# Designing a minibinder for ClpS

The target is the ATP-dependent Clp protease adapter protein ClpS from Rhodobacterales.

Target sequence: MALPLGNTRSMLSNVTLMADRKDNDDNDVGVALDVKPKTKRPPLYKVMILNDDFTPMEFVVMVLERFFGMSHAQSFELMLTVHKKGLAVVGVYSHEIAETKVAQVMDFAQRHQHPLQCTMEKE

Starting binder: NKRRLRRRLEYLKKFFKEGSSWLERYIKDPSMPREERKQFRRIMKKFTKEFYEEKKELKKELKQ

Co-folded model of the target and the binder:
Amino acid sequence: MALPLGNTRSMLSNVTLMADRKDNDDNDVGVALDVKPKTKRPPLYKVMILNDDFTPMEFVVMVLERFFGMSHAQSFELMLTVHKKGLAVVGVYSHEIAETKVAQVMDFAQRHQHPLQCTMEKE
Amino acid sequence: NKRRLRRRLEYLKKFFKEGSSWLERYIKDPSMPREERKQFRRIMKKFTKEFYEEKKELKKELKQ
Repeated sequence: MALPLGNTRSMLSNVTLMADRKDNDDNDVGVALDVKPKTKRPPLYKVMILNDDFTPMEFVVMVLERFFGMSHAQSFELMLTVHKKGLAVVGVYSHEIAETKVAQVMDFAQRHQHPLQCTMEKE
Repeated sequence: NKRRLRRRLEYLKKFFKEGSSWLERYIKDPSMPREERKQFRRIMKKFTKEFYEEKKELKKELKQ
């Protein structure tokens, strides 16, 4: 019998539990004692675009549309945030995906000879 | 430092000129869906307001 631990703190944990955990270790009285699984949600990382005085606006919009799936209007509004605040968060991802996004943007900017900077930090 | 403030003011003017010109192309594009043109008009209003507020603050700092 599957133990419905009810771990609703993380969608990733819920999916994993549904796929892998059909355990029947539920004690009726001890349900509260089983609710402290030591599973942690993986940390998430913010990916950010930094302001600079040289990268063309059209290029920044293209980056946001191509790599972050933004509409043209969303991309423009985020670009205005970058100007005003010095940086803006363009997405929040797992560590591996965030690293991939940063690498994609940095490689794309370098190939087009723009100094655009993209970075990540733990959320 | 007034030199840094003057450079920031000139950058701000260039940024606004380029951005507003770009937004106008989208606002005036007849092939643009109506809802997107409305969104670009809202962005233009916000952009213009923030530009003049920031310009005013930089000029105030330059006079100090």

All structures and binding outcomes here are predicted by computer; none is measured in a laboratory.

## The target's N-terminal stretch and its surroundings

Problem: In the starting binder, E18 on helix 1 rests against target M57, and E54 on helix 2 grazes target H83. What do the binder swaps E18Y and E54D do?

Solution: This candidate is predicted to bind better and becomes the incumbent, the design to beat. The pose shifts: Y18 contacts target L3 and M57 and hydrogen-bonds to target E58, while D54 forms a salt bridge with target K84. Either swap could be responsible.

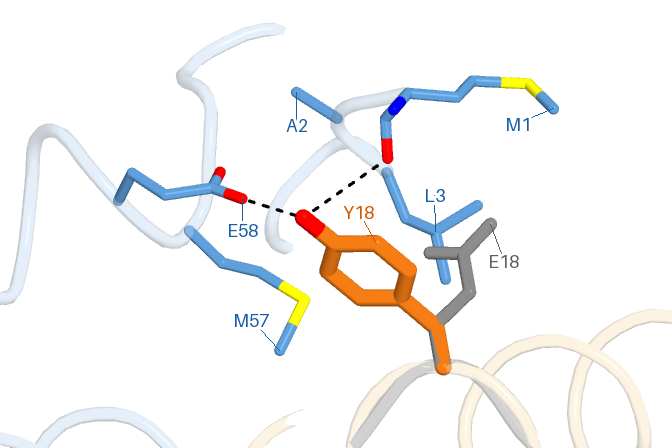
E18Y near target L3, M57 and E58, with the old binder overlaid on the new pose, the old side chain gray, the new orange and target residues blue. In every panel, a dashed line is a polar contact in that particular model; the discussion ignores those that don't recur across predictions.

Problem: Binder Y11 touches target L3, G6 and N7 and hydrogen-bonds to the target backbone at P4 and G6. How does Y11E fare?

Solution: It is a predicted gain and is kept. E11 touches only target T8, while binder E36 gains contact with target A73. Perhaps the bulky ring suits this stretch poorly despite its contacts.

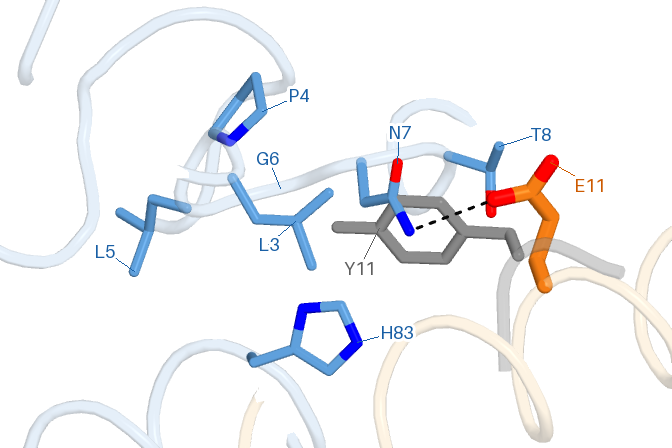
Y11E beside target L3 through T8 and H83.

Problem: Binder E11 lies against target T8. What follows from E11A?

Solution: Predicted binding is about the same, so E11 stays. Alanine also reaches T8, suggesting that the earlier gain comes from removing tyrosine rather than adding charge.

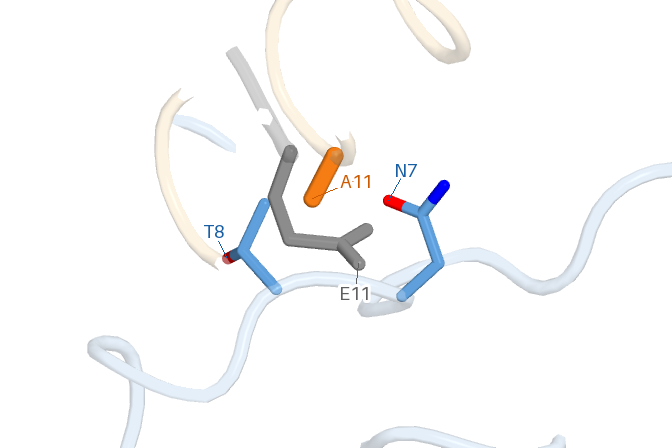
E11A beside target N7 and T8.

Problem: Binder Y18 contacts target M57 and hydrogen-bonds to target L3's backbone; binder E36 bonds to the target backbone at H72 and A73. What about Y18F with E36D?

Solution: The pair is predicted to diminish binding and is dropped. F18 keeps its nonpolar contacts but lacks the bonding hydroxyl, and the shorter D36 makes no lasting contact. Lost hydrogen bonds at either site may be the cause.

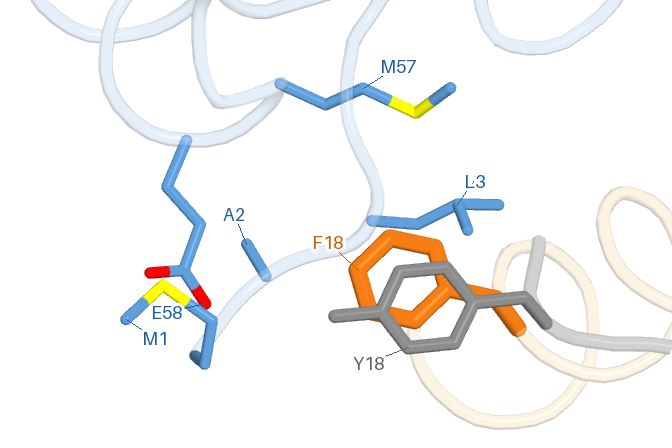
Y18F near target A2, L3 and M57.

Problem: Binder K14 brushes target L3 and N7. What does K14N do?

Solution: The prediction hardly moves, and the incumbent stands. N14 just grazes target L3, so this position probably contributes little.

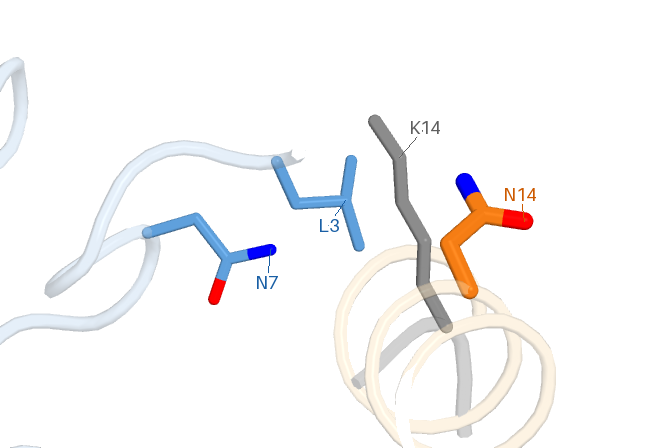
K14N beside target L3 and N7.

## Around target F76 and the flanking charges

Problem: Binder F40 sits against target H72, A73 and F76, and binder D54 pairs with target K84. How do F40Y and D54T fare?

Solution: The candidate is a far poorer predicted binder and is discarded. Y40 hydrogen-bonds to target H72 and the A73 backbone, but binder E36 loses its backbone bonds. T54 lets go of K84, which pairs with binder E50 instead. Either disturbance could be costly.

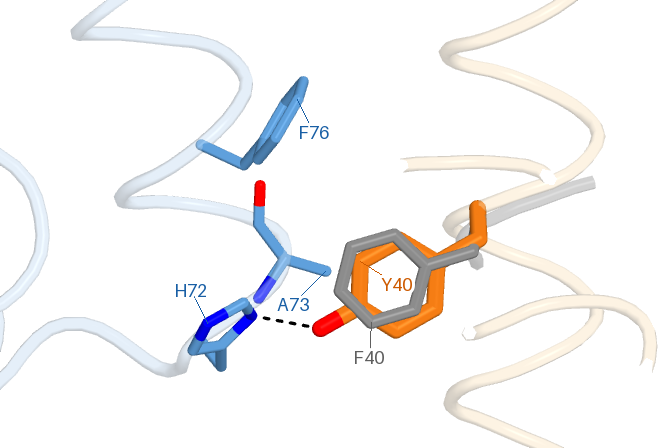
F40Y among target H72, A73 and F76.

Problem: Binder R8 has no stable partner, while binder W22 contacts target M57, E58, F76 and M79. What comes of R8E with W22Y?

Solution: Superior by the score, this becomes the incumbent. E8 forms a salt bridge with target R9; Y22 touches target E58 and F76 and hydrogen-bonds to target H72. Complementary charge, the new hydroxyl or both may help.

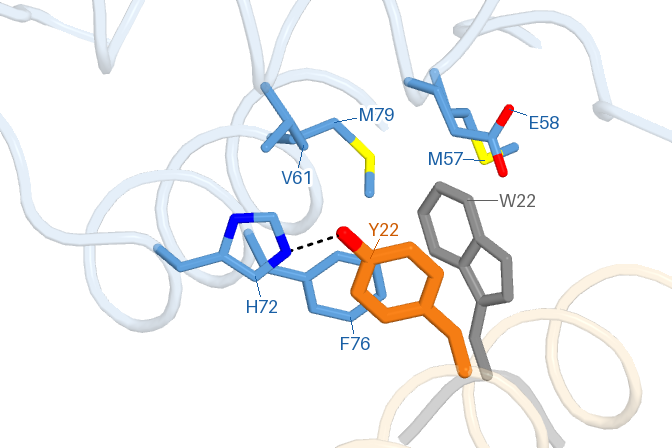
W22Y among target M57, E58, H72, F76 and M79.

Problem: Binder I43 nestles against target A73 and E77. What is the effect of I43R?

Solution: It is predicted to bind worse, so I43 remains. R43 makes a salt bridge with target E77, but the pose shifts, and binder Y22 and E36 lose their hydrogen bonds to target H72. A compact nonpolar side chain seems to seat the helix better.

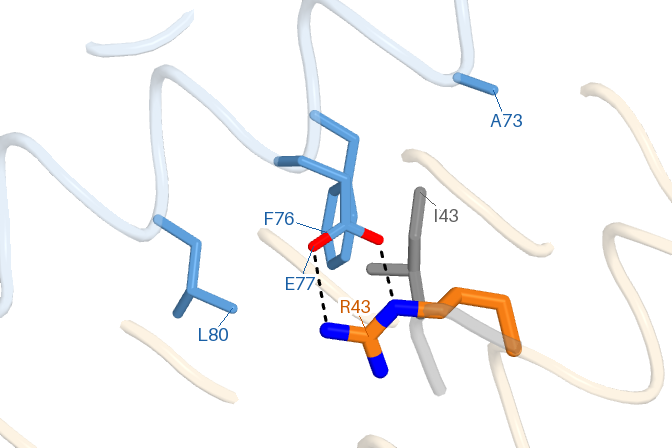
I43R near target A73, F76, E77 and L80.

Problem: Binder F40 contacts target H72 and A73, and binder K46 pairs with target E77. What happens with F40V and K46R?

Solution: A large predicted loss leaves the incumbent in place. R46 preserves the salt bridge, but binder R42 loses its own to E77, and V40 reaches only target A73. The missing ring is a plausible cause, though it is not isolated.

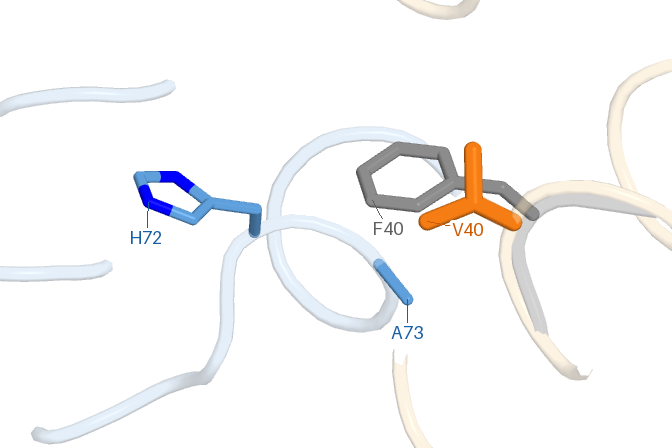
F40V beside target H72 and A73.

Problem: Binder F40 leans on target H72 and A73, and binder F47 on target L80. How do F40N and F47K fare?

Solution: The candidate is predicted to bind far worse and is rejected. It cannot be placed reliably on the target, so its contacts are unknown. Replacing both rings with polar groups probably strips away needed hydrophobic surface.

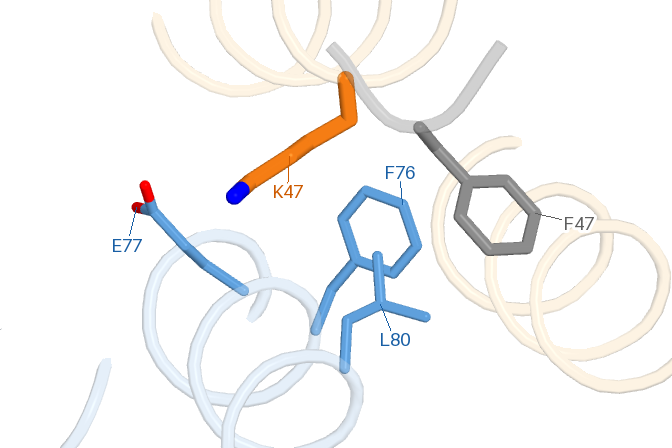
F47K near target F76, E77 and L80.

Problem: Binder F15 touches target M57, L80 and H83, while binder K46 pairs with target E77. What do F15M and K46Y do?

Solution: They are predicted to diminish binding sharply, and neither is kept. M15 contacts target L3, M57 and H83 but misses L80, and Y46 finds no lasting partner. Looser packing and the lost salt bridge may both count.

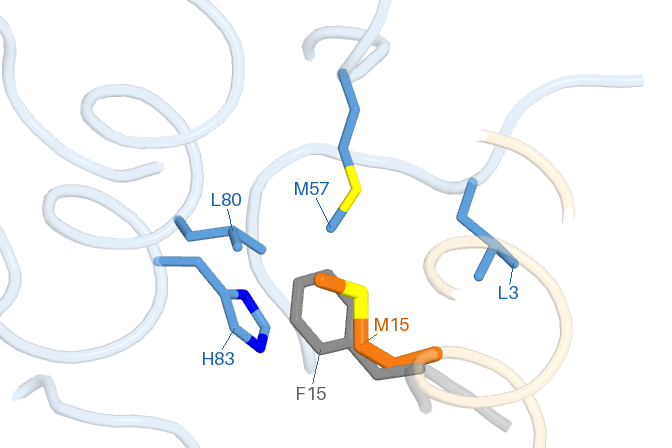
F15M among target L3, M57, L80 and H83.

Problem: Binder L23 meets target F76, and binder R42 forms a salt bridge with target E77. What about L23V with R42T?

Solution: This candidate is inferior by the score and is set aside. V23 still meets F76, but neither T42 nor binder K46 pairs with E77. Those lost charge pairs may explain it, though the shorter valine could contribute.

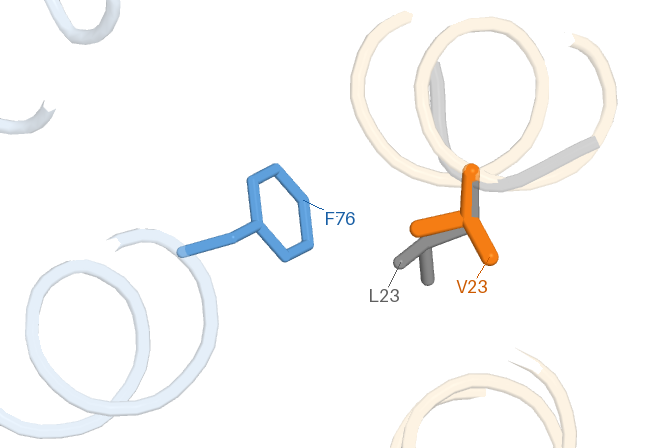
L23V beside target F76.

## Target R9 and K84

Problem: Binder E8 pairs with target R9, and binder E50 lies against target K84. What follows from E8P and E50Q?

Solution: The predicted loss is large, so the incumbent holds. P8 loses the salt bridge, and Q50 only skims K84. Proline may also distort helix 1, since it lacks a backbone amide hydrogen.

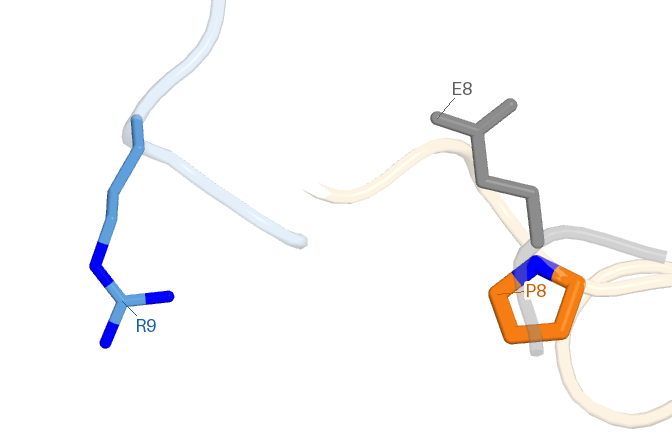
E8P beside target R9.

Problem: Binder D54 forms a salt bridge with target K84. How does D54Q fare?

Solution: It gives a poorer predicted binder, and D54 stays. Neutral Q54 has no stable contact. Binder E50 takes over the pairing with K84, apparently without making up the difference.

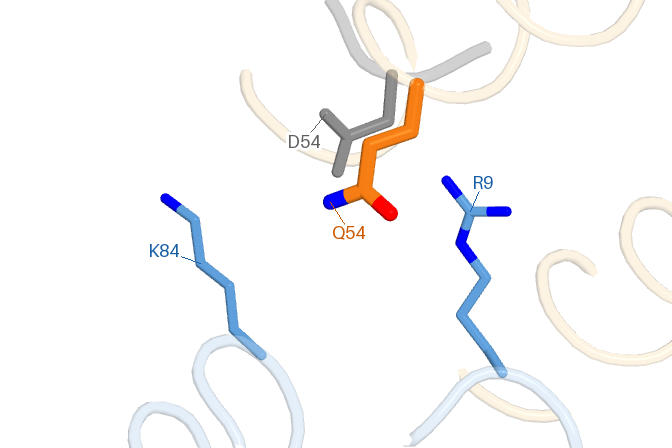
D54Q with target R9 and K84.

Problem: Binder E8 and D54 pair with target R9 and K84, respectively. What happens when E8Y accompanies D54Q?

Solution: The candidate is predicted to bind far worse and is dropped. Y8 touches target T8 instead, and Q54 scarcely reaches K84. Because the loss exceeds that of D54Q alone, the acid at position 8 probably matters too.

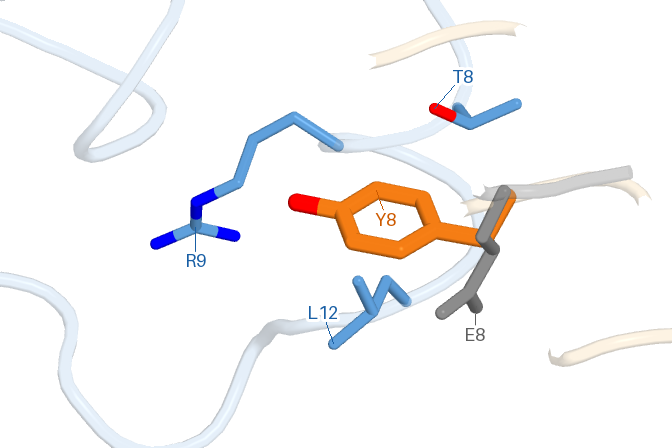
E8Y near target T8, R9 and L12.

## Target S71, H72 and A73

Problem: Binder L23 contacts target F76, and binder E36 hydrogen-bonds to the target backbone at H72 and A73. What do L23E and E36W do?

Solution: Far inferior by the score, the candidate is discarded. No trustworthy pose emerges, so contacts cannot explain it. Plausibly, a charge is unwelcome beside F76, or tryptophan cannot replace glutamate as a hydrogen-bond acceptor.

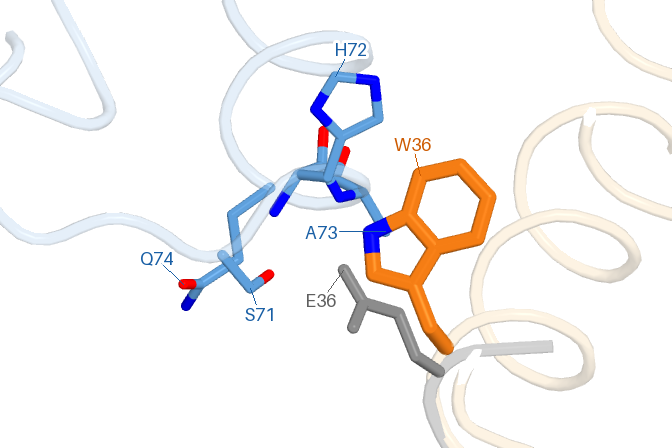
E36W near target S71 through Q74, with the variant overlaid on the earlier pose.

Problem: Binder Y26 touches and hydrogen-bonds to target H72, while M32 in the binder's loop has no regular partner. How do Y26Q and M32E fare?

Solution: Together they are predicted to boost binding, and both are kept. Q26 still touches H72, E32 now supplies the hydrogen bond, and binder E36 gains one to target S71. This rearranged polar network may fit better.

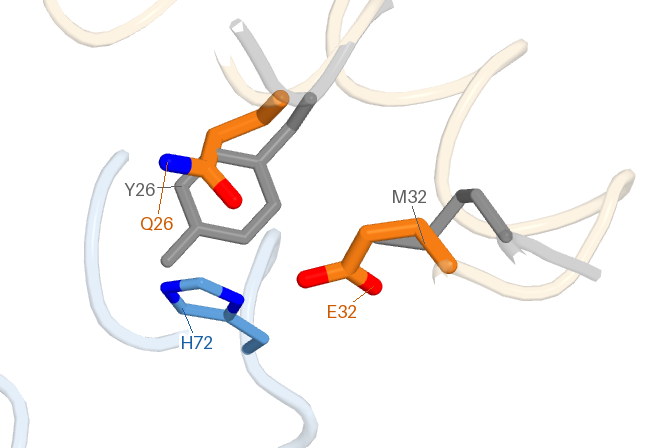
Y26Q and M32E beside target H72.

Problem: Binder Y22 contacts target E58 and F76, and both it and binder E32 hydrogen-bond to target H72. What comes of Y22W with E32Q?

Solution: A predicted loss results, and neither swap is kept. W22 touches target H72 and F76 without the hydrogen bond, Q32 merely grazes H72, and binder Q26 loses contact. The thinner network around H72 is the likely cost.

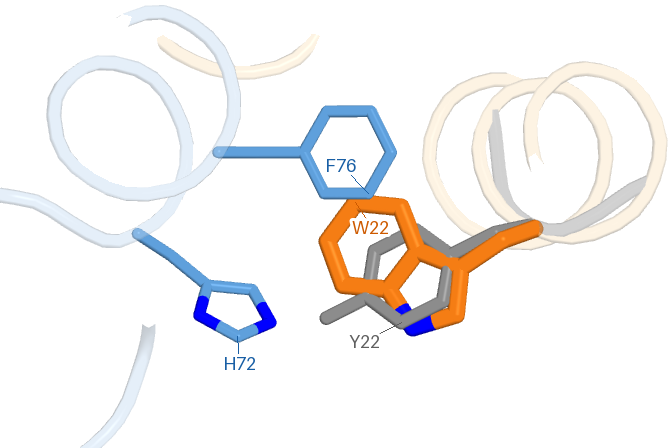
Y22W near target H72 and F76, with the old binder overlaid on the new pose.

Problem: Binder E36 hydrogen-bonds to target S71 and the target backbone at H72 and A73, residues that binder F40 also touches. What about E36M with F40Y?

Solution: The candidate is predicted to bind worse, and the incumbent stays. M36 touches S71 and A73 without hydrogen bonds, Y40 touches only A73, and binder Q26 and E32 lose their interactions with H72. Either swap could unsettle this patch.

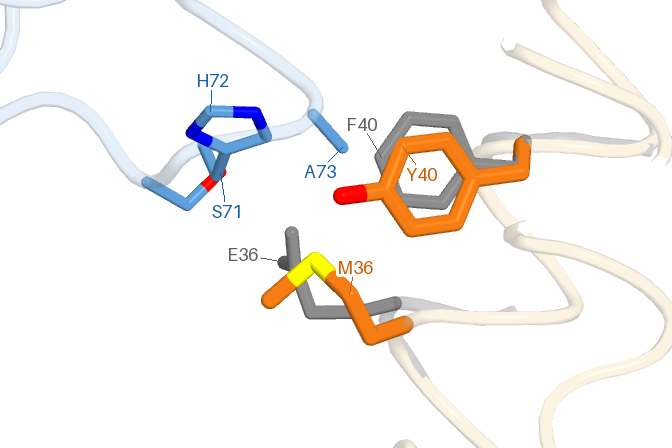
E36M and F40Y near target S71, H72 and A73, with the old binder overlaid on the new pose.

## The whole interface

The best design carries R8E, Y11E, E18Y, W22Y, Y26Q, M32E and E54D. It is predicted to bind far better than the start, with a confidently modelled interface.

Final binder: NKRRLRRELEELKKFFKYGSSYLERQIKDPSEPREERKQFRRIMKKFTKEFYEDKKELKKELKQ

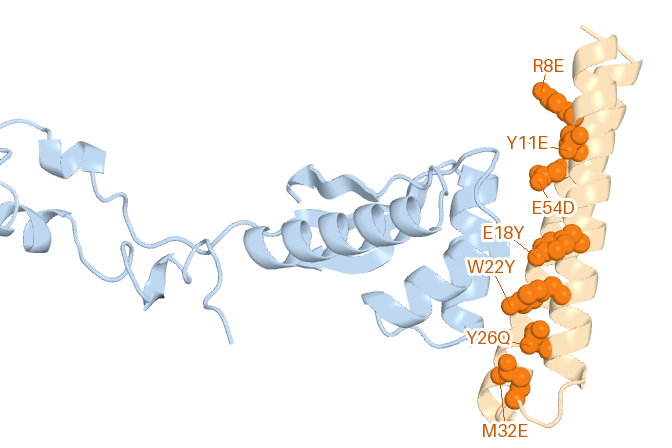
The final complex, with the target pale blue, the binder pale orange and side chains that differ from the start as orange spheres.

The predictions favor a hydrophobic center: binder F15 against target M57, L80 and H83; binder L23 against target F76; binder F40 and I43 around target A73; and binder F47 against target L80. Binder Y18 adds a ring against target M57.

Around that center they favor matched polar groups. Binder Y22, Q26 and E32 surround target H72, and binder E36 reaches target S71 and the neighboring backbone. Acids at binder positions 8 and 54 meet target R9 and K84, while bases at binder 42 and 46 meet target E77. Binder position 11 does as well with alanine as with glutamate.

Single swaps argue against tyrosine at binder position 11, arginine at 43 and glutamine at 54. Paired swaps, which assign blame less certainly, argue against replacing binder E8, E36 or F40, putting charges in the hydrophobic center, or removing the bases that face target E77.